# Nanobody design against a PqqD family protein from Halieaceae

The binder covers a surface of this PqqD family protein where a strand edge runs beside a helix. The strand offers backbone hydrogen bonds, the helix carries acidic and basic side chains, and a hydrophobic patch lies between them. The binder is a 115-residue nanobody, numbered sequentially along its chain.

Target sequence: MDLDQLISLSPKVISQEIAGETVILDLQSECYFGLDAVGSRIWQLIREDASLRTIRDTLLEEYEVEEAQLLSDLEALLADARQRGLITLHRAPHTTDQTHN

Starting nanobody: QVQLQESGGGLVQAGGSLRLSCAASGSISRNSETTWYRQAPGKQREWVATMLSMNMMAYASSVEGRFTLSRDNAKNTVYLQMNSLKPEDTAVYYCNLDTDGVDYWGQGTQVTVSS

In silico complex, binder last:
């Protein structure tokens, strides 16, 4: 897993958190997706523009879990979300070129 | 090899609830996906819901808001909680496990919803 990857939410989804769980409606496919408490926390961090590194660090602090298992679960969630078109993963040019703007 | 056991089906009145279980025996990969399908007599098999990852689930629009997936990793079991059941939900429900590119199927559990 490349912790320097950036995550973008699809503009075609609507999400709502209820009682610590998240419901996601994909407006293009009209499918519903659900996230449990941990998945909801990850989704919230993505909405707040957290890096993968920040997400990892935050979850290690908030949950009693080994880093290897956390990264495996995080990678699986992101792969599923990407496959379903809910997010895109990309590597920003981390040179200062975009910040030169 | 993996074997799947569905359970929890039965007869229920419209508006009622049932919880289906799909229990896996054997070693399963963390890459596994568990999917519920259903098939009514004379109809094609219909996708219902998929446990995509440990934290993410997908649902068909026909069961919107009425069905919920959950998992008990200690028991290698995925549950389908079915609320607000309608006669249209009457079917044999099948569990499919895709682990490492290999599909396993249960024998199905009958759900009958009377009006």

Every structure here is a prediction, and every binding outcome is inferred from those structures without measurement.

The starting design binds mainly through CDR2. Binder Asn55, Met57 and Tyr59 form backbone hydrogen bonds with target Asp36, Gly34 and Tyr32, respectively, and binder Met56 sits in the hydrophobic patch. In CDR1, Arg30 forms a salt bridge with target Asp73. Each candidate is built on the best design so far and compared with it. All substitutions are in the binder.

## 1. S53A + M56E

S53A + M56E is predicted to be strongly deleterious, and the complex cannot be placed reliably. In the starting design, Ser53 rests against target Ala76, while Met56 lies among target Phe33, Leu35, Leu77, Asp80, Ala81 and Leu86. Glutamate would bury a negative charge in a mostly nonpolar pocket beside an aspartate. That is the likelier cause, although the two substitutions are not separated.

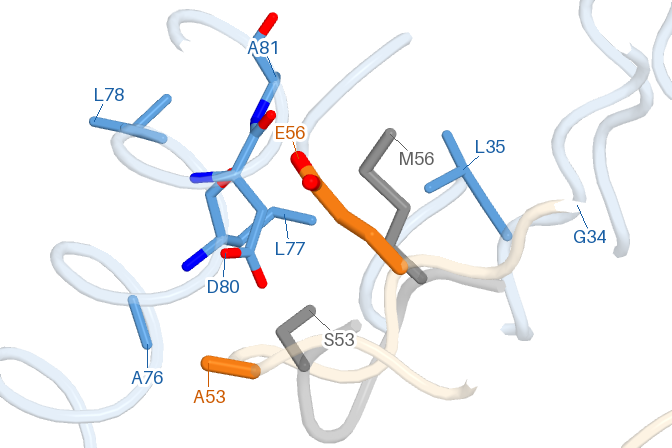
S53A + M56E overlaid on the starting pose near target Leu35, Ala76 and Asp80, with old side chains gray, new ones orange and target residues blue. These views use one predicted model apiece and draw its polar contacts as dashes; the text goes by what most predictions agree on, which may be fewer bonds.

## 2. L52F + N55H + A58V

The calculation disfavors L52F + N55H + A58V. Phe52 keeps leucine's contacts with target Asp80 and Arg84 but loses Phe33. His55 still hydrogen-bonds to target Asp36, while its packing shifts from Gly39 to Val38, and Val58 adds target Cys31. Any of these bulkier side chains could be responsible.

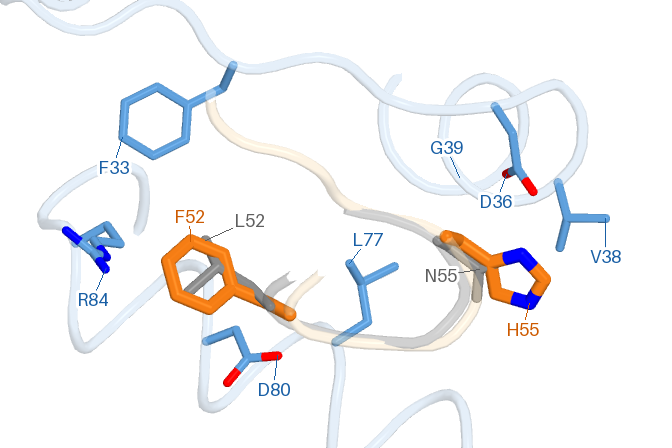
L52F and N55H with target Phe33, Asp36, Val38, Asp80 and Arg84.

## 3. M56L

M56L gives a predicted gain and is carried forward. Leucine touches the same pocket residues as methionine, so its advantage may come from filling the space with a less flexible side chain. Elsewhere, binder Ser61 gains a hydrogen bond to the backbone of target Glu30, and binder Ser53 loses its backbone bond to target Asp80.

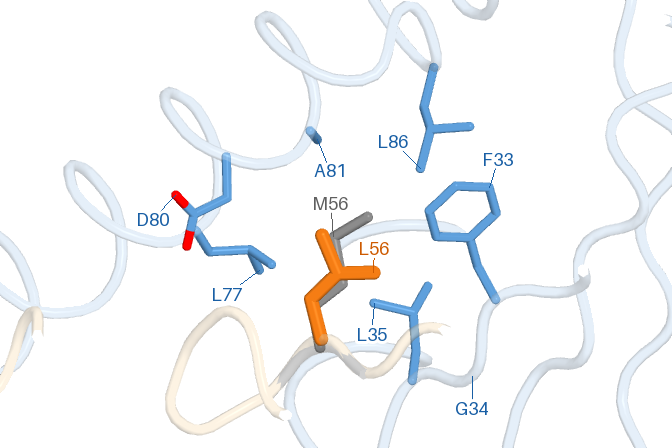
M56L among target Phe33, Leu35, Leu77, Ala81 and Leu86.

## 4. M54K + A58E

M54K + A58E is predicted to be neutral, and the M56L design stays. Met54 only grazes the target, whereas Lys54 forms a salt bridge with target Asp73. Glu58 keeps the contact with target Phe33 and pairs with Arg84. The charges are complementary, but binder Ser61 loses its bonds to target Glu30, which may offset them. Exposed salt bridges also often add little, since water solvates both partners well.

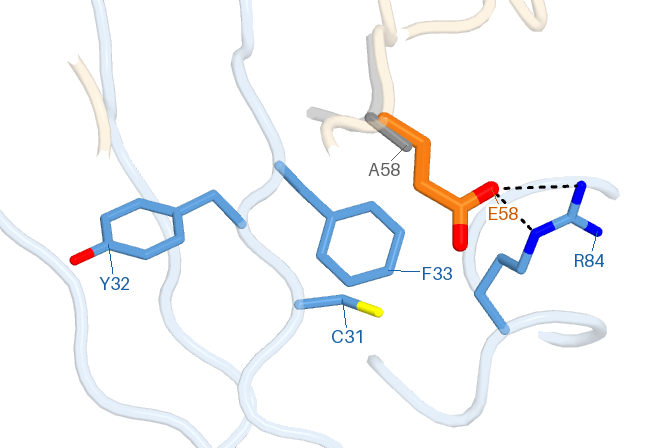
A58E beside target Phe33 and Arg84.

## 5. L52Y + A58E

L52Y + A58E is favored by the calculation, and both substitutions are kept. Tyr52 gives up leucine's contact with target Phe33 but lies against Asp80 and Arg84, hydrogen-bonding to the latter. Glu58 again forms a salt bridge with that arginine. Binder Ser53 gains a hydrogen bond to target Asp80, while binder Asn55 loses its backbone bond to target Asp36. Engaging the arginine from two positions may help, but neither substitution can claim the gain alone.

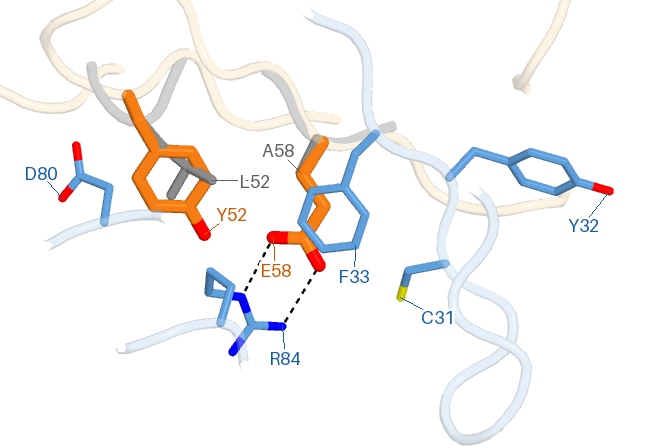
L52Y + A58E around target Phe33, Asp80 and Arg84.

## 6. S53N + M54K

S53N + M54K is predicted to be beneficial, making this the best design so far. Asn53, like the serine, hydrogen-bonds to target Asp80, and it also packs against Ala76. Lys54 trades methionine's contacts with target Ala76 and Leu77 for a salt bridge to Asp73, which binder Arg30 relinquishes. Binder Asn55 recovers its backbone bond to target Asp36. An amide and a positive charge plausibly suit this acidic helix face, though M54K was also part of a neutral candidate.

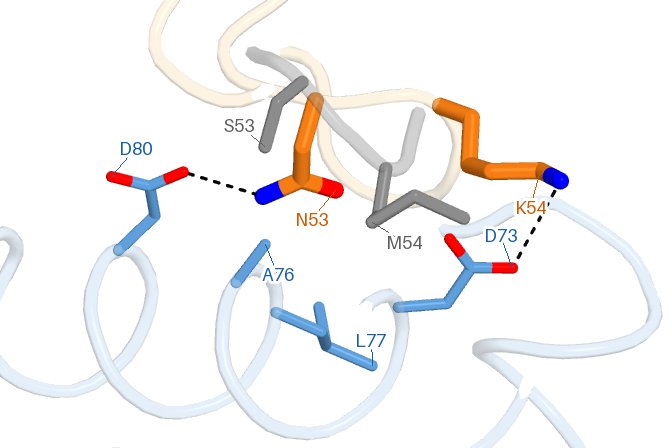
S53N + M54K facing target Asp73, Ala76 and Asp80.

## 7. N55H + D103E

The result of N55H + D103E is a predicted loss. Position 103, in CDR3, has no lasting target contact with either side chain. His55 preserves asparagine's hydrogen bonds to target Asp36 and adds a contact with Val38. Both candidates with His55 have fared worse, suggesting that the ring fits less well than the small amide, though neither isolates it.

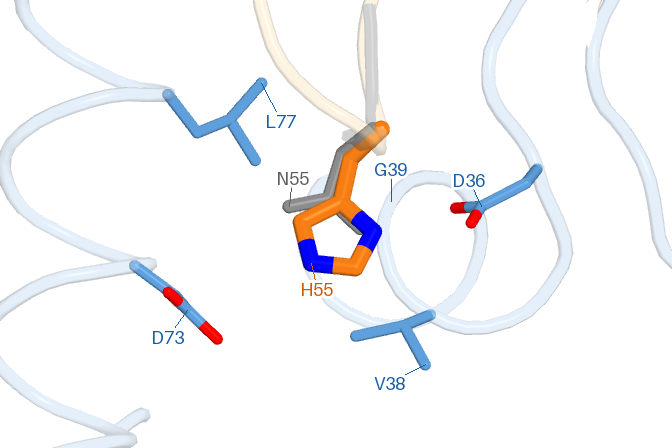
N55H near target Asp36, Val38 and Leu77.

## 8. R30I + K54R + Y59S

R30I + K54R + Y59S is disfavored. Neither Arg30 nor Ile30 holds a steady contact here, Arg54 maintains the salt bridge to target Asp73, and Ser59 maintains the backbone bond to target Tyr32. The contacts do not explain the loss. Removing the tyrosine ring might weaken support for the binder's own strand.

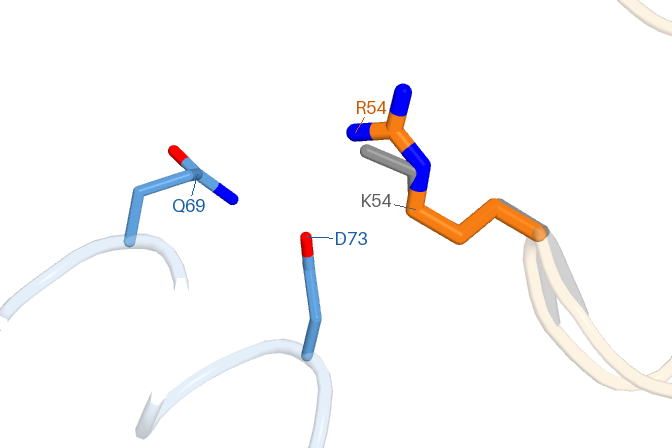
K54R with target Gln69 and Asp73.

## 9. Y52L + D100R

For Y52L + D100R the predicted effect is neutral, so neither is adopted. Leu52 still packs against target Asp80 and Arg84, without tyrosine's hydrogen bond, and CDR3 position 100 makes no steady contact before or after. Binder Leu56 regains target Leu77, while binder Ser61 and Glu64 lose target Tyr32. The hydrogen bond from position 52 appears dispensable.

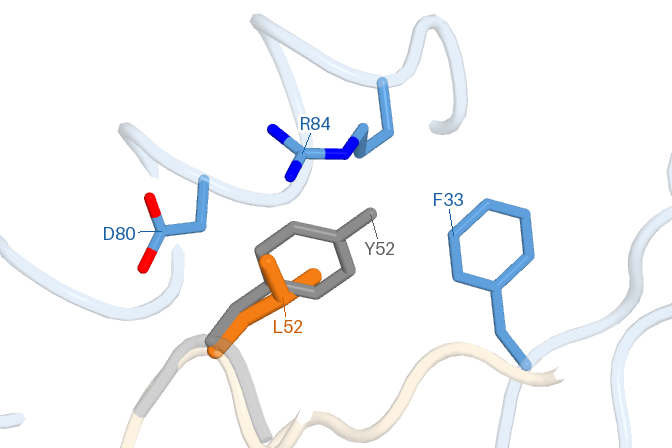
Y52L beside target Phe33, Asp80 and Arg84.

## 10. N53Y

N53Y alone produces a large predicted loss. Tyrosine still touches target Ala76, but the side-chain hydrogen bond to target Asp80 gives way to a backbone one, and binder Leu56 loses target Ala81. Serine and asparagine both fit here, so the large ring probably crowds the helix and disturbs the neighboring pocket.

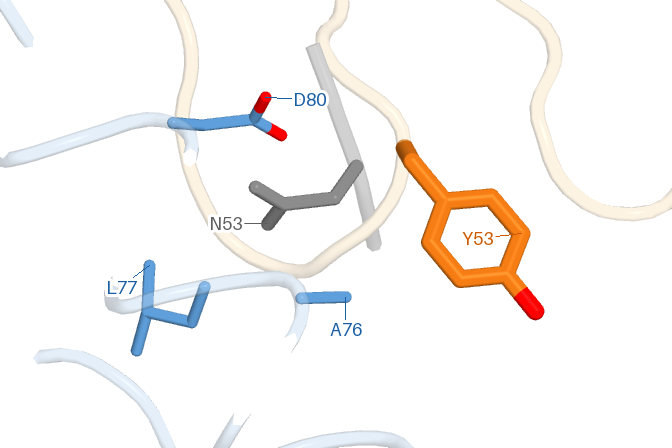
N53Y against target Ala76, Leu77 and Asp80.

## 11. Y52Q

The calculation strongly disfavors Y52Q and finds no dependable binding mode. Tyr52 covers target Asp80 and Arg84, and leucine can do much the same. Glutamine could in principle hydrogen-bond to either residue, so the loss suggests that nonpolar bulk matters more here than polar pairing.

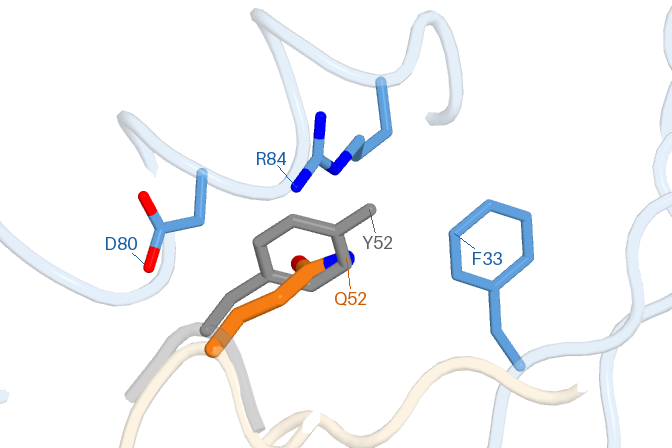
Y52Q with target Phe33, Asp80 and Arg84.

## 12. Y52L + L56H + E58I

Y52L + L56H + E58I is predicted to be highly deleterious, leaving the binder's position uncertain. Leu52 has been tolerated before, which points toward the other substitutions. His56 would put a polar ring where leucine meets target Phe33, Leu35 and Ala81. Ile58 would put a branched side chain where glutamate lies against target Cys31 and Phe33. Either could be costly.

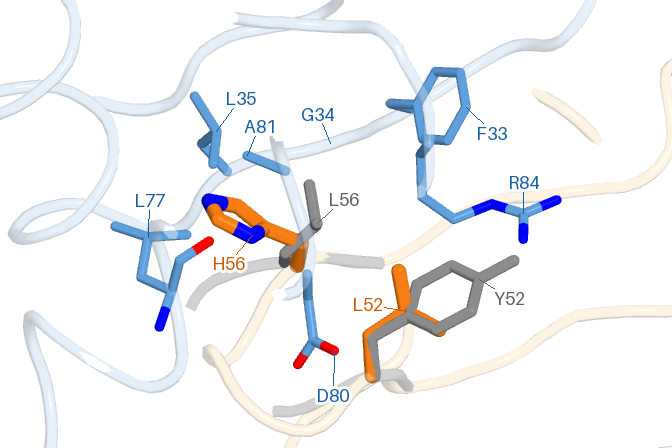
Y52L and L56H overlaid on the earlier pose near target Phe33, Leu35, Asp80 and Arg84.

## 13. R30D + S32P + D103E

R30D + S32P + D103E brings a predicted gain, and all three are carried forward. Unlike the unengaged Arg30, Asp30 hydrogen-bonds to target Gln69, despite sitting near the like-charged Asp73. Positions 32 and 103 remain without steady contacts. Binder Asn31 now hydrogen-bonds to target Asp73 and packs against Ala76, and binder Glu33 is no longer close to target Asp80, easing a possible repulsion. Proline may hold CDR1 in a shape that meets the helix, but the individual contributions are unknown.

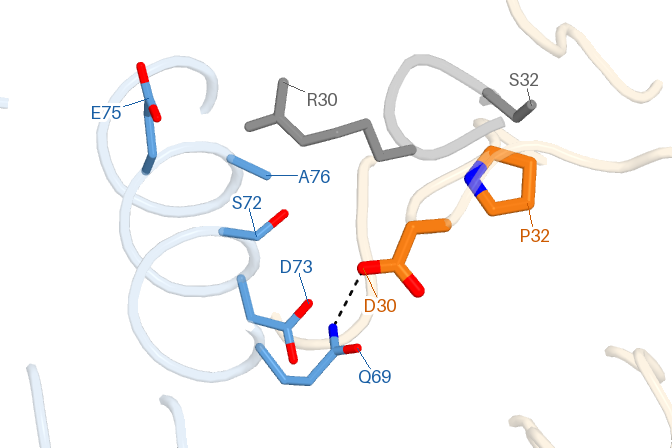
R30D and S32P near target Gln69, Asp73 and Ala76.

## 14. L56F + Y59L

A large predicted loss follows L56F + Y59L. Phe56 keeps leucine's pocket contacts and extends to target Leu77 and Arg84, while Leu59 retains the backbone bond to target Tyr32. However, binder Asp30 and Asn31 lose their hydrogen bonds to target Gln69 and Asp73. A bulkier residue in the pocket may shift the binder enough to loosen CDR1.

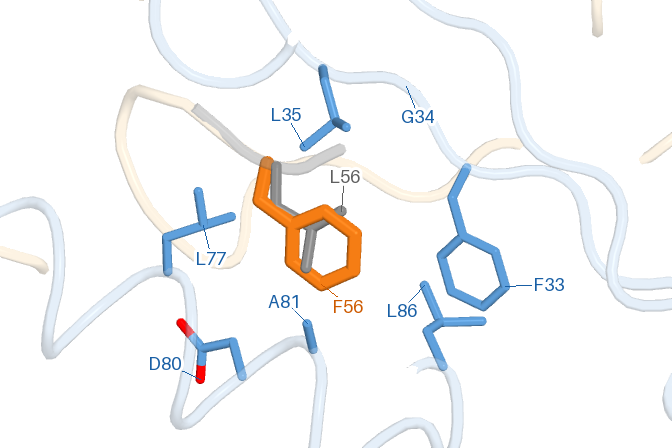
L56F among target Phe33, Leu35, Leu77 and Leu86.

## 15. E58W + Y59H

E58W + Y59H is strongly disfavored, with no trustworthy model of the complex. In the best design so far, Glu58 rests on target Phe33 and Tyr59 pairs with the backbone of target Tyr32. Tryptophan may be too large to let the strands meet, though histidine could also contribute.

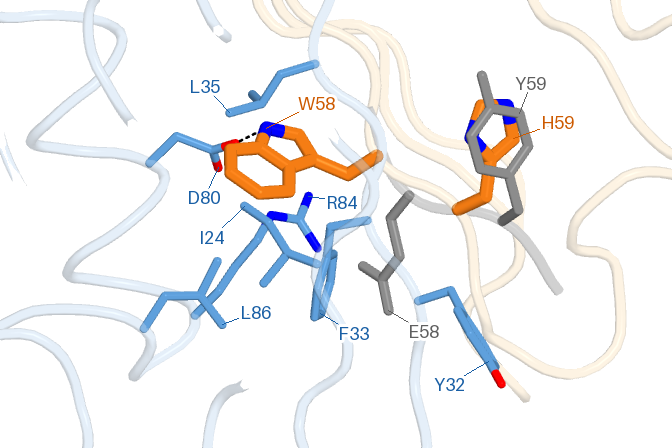
E58W + Y59H by target Tyr32, Phe33 and Arg84.

## 16. L56F

On its own, L56F is predicted to be deleterious. The ring again reaches target Leu77 and Arg84, but binder Asn31 loses its bond to target Asp73, and binder Asn55 loses target Gly39 and Leu77. Phenylalanine seems to overfill the pocket at its neighbors' expense. The loss is smaller than in candidate 14, implying that Y59L adds a cost there even with its backbone bond intact.

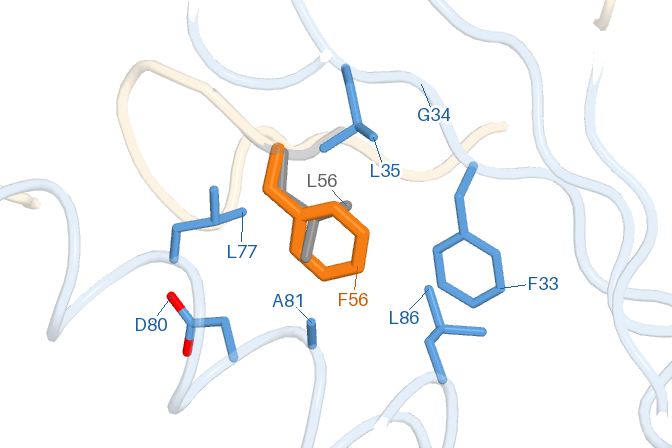
L56F with target Phe33, Leu35, Ala81 and Leu86.

## 17. E58Y

E58Y causes a severe predicted loss, and no convincing bound arrangement emerges. Alanine and glutamate both fit against target Phe33, whereas tyrosine, like tryptophan in candidate 15, brings a broad, rigid ring. There is probably too little room for one.

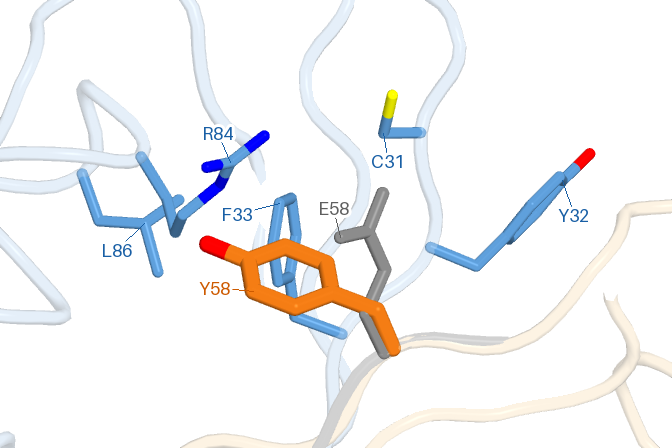
E58Y overlaid on the earlier pose near target Cys31, Phe33 and Arg84.

## 18. D30R + K54R

D30R + K54R leaves predicted binding essentially unchanged and is not adopted. Arg30 replaces the hydrogen bond to target Gln69 with packing against it and a salt bridge to Asp73. Arg54 pairs with that aspartate just as lysine does. With both arginines sharing one partner, the extra positive charge may have little to add.

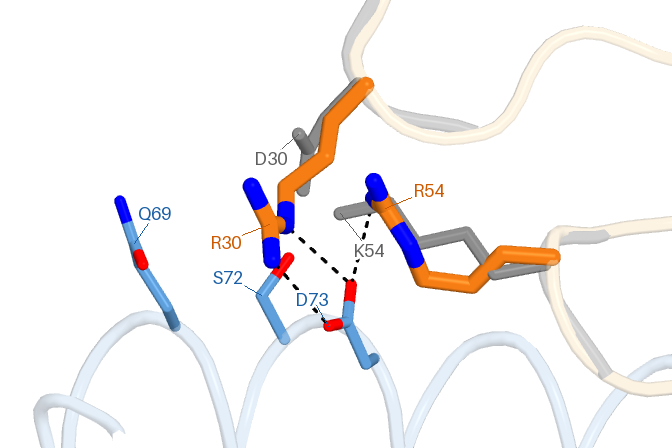
D30R + K54R around target Gln69, Ser72 and Asp73.

## What the predictions favor

The best design overall is candidate 13, which carries R30D + S32P + L52Y + S53N + M54K + M56L + A58E + D103E. It is predicted to bind far better than the starting design, with a confidently modelled interface.

Final nanobody: QVQLQESGGGLVQAGGSLRLSCAASGSISDNPETTWYRQAPGKQREWVATMYNKNLMEYASSVEGRFTLSRDNAKNTVYLQMNSLKPEDTAVYYCNLDTDGVEYWGQGTQVTVSS

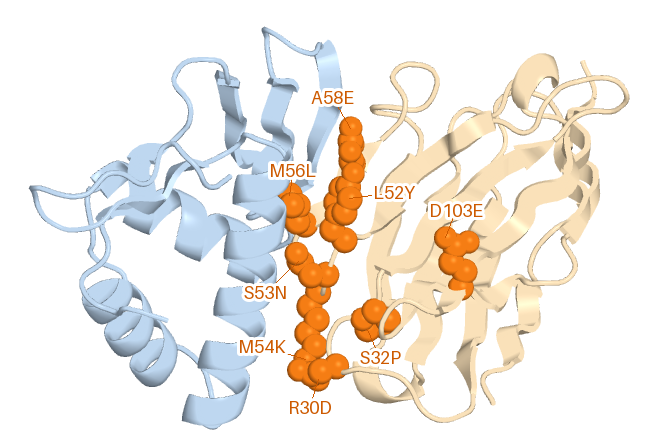
The final complex, with the target pale blue, the binder pale orange and side chains that differ from the start shown as orange spheres.

The predictions favor an interface centered on CDR2, with binder residues 55, 57 and 59 paired to the backbone of target Asp36, Gly34 and Tyr32. Binder position 56 needs a medium-sized aliphatic side chain for the pocket around target Phe33, Leu35, Ala81 and Leu86. Leucine is preferred to methionine and phenylalanine, and candidates with glutamate or histidine there fare very poorly.

Along the target helix, the calculation favors tyrosine or leucine at binder position 52, covering target Asp80 and Arg84. Position 53 suits a small polar residue such as asparagine, bonded to target Asp80, and position 54 accepts lysine or arginine opposite target Asp73. CDR1 adds hydrogen bonds to target Gln69 and Asp73, with no clear charge preference at binder position 30. CDR3 makes no steady contact.

Glutamine at binder position 52 and aromatic rings at 53 and 58 are best avoided. Asn55 and Tyr59 are worth keeping, since every candidate replacing either is disfavored, although always alongside other substitutions. Extra contacts or salt bridges do not by themselves ensure a predicted gain: this surface appears to reward side chains that fit without displacing their neighbors.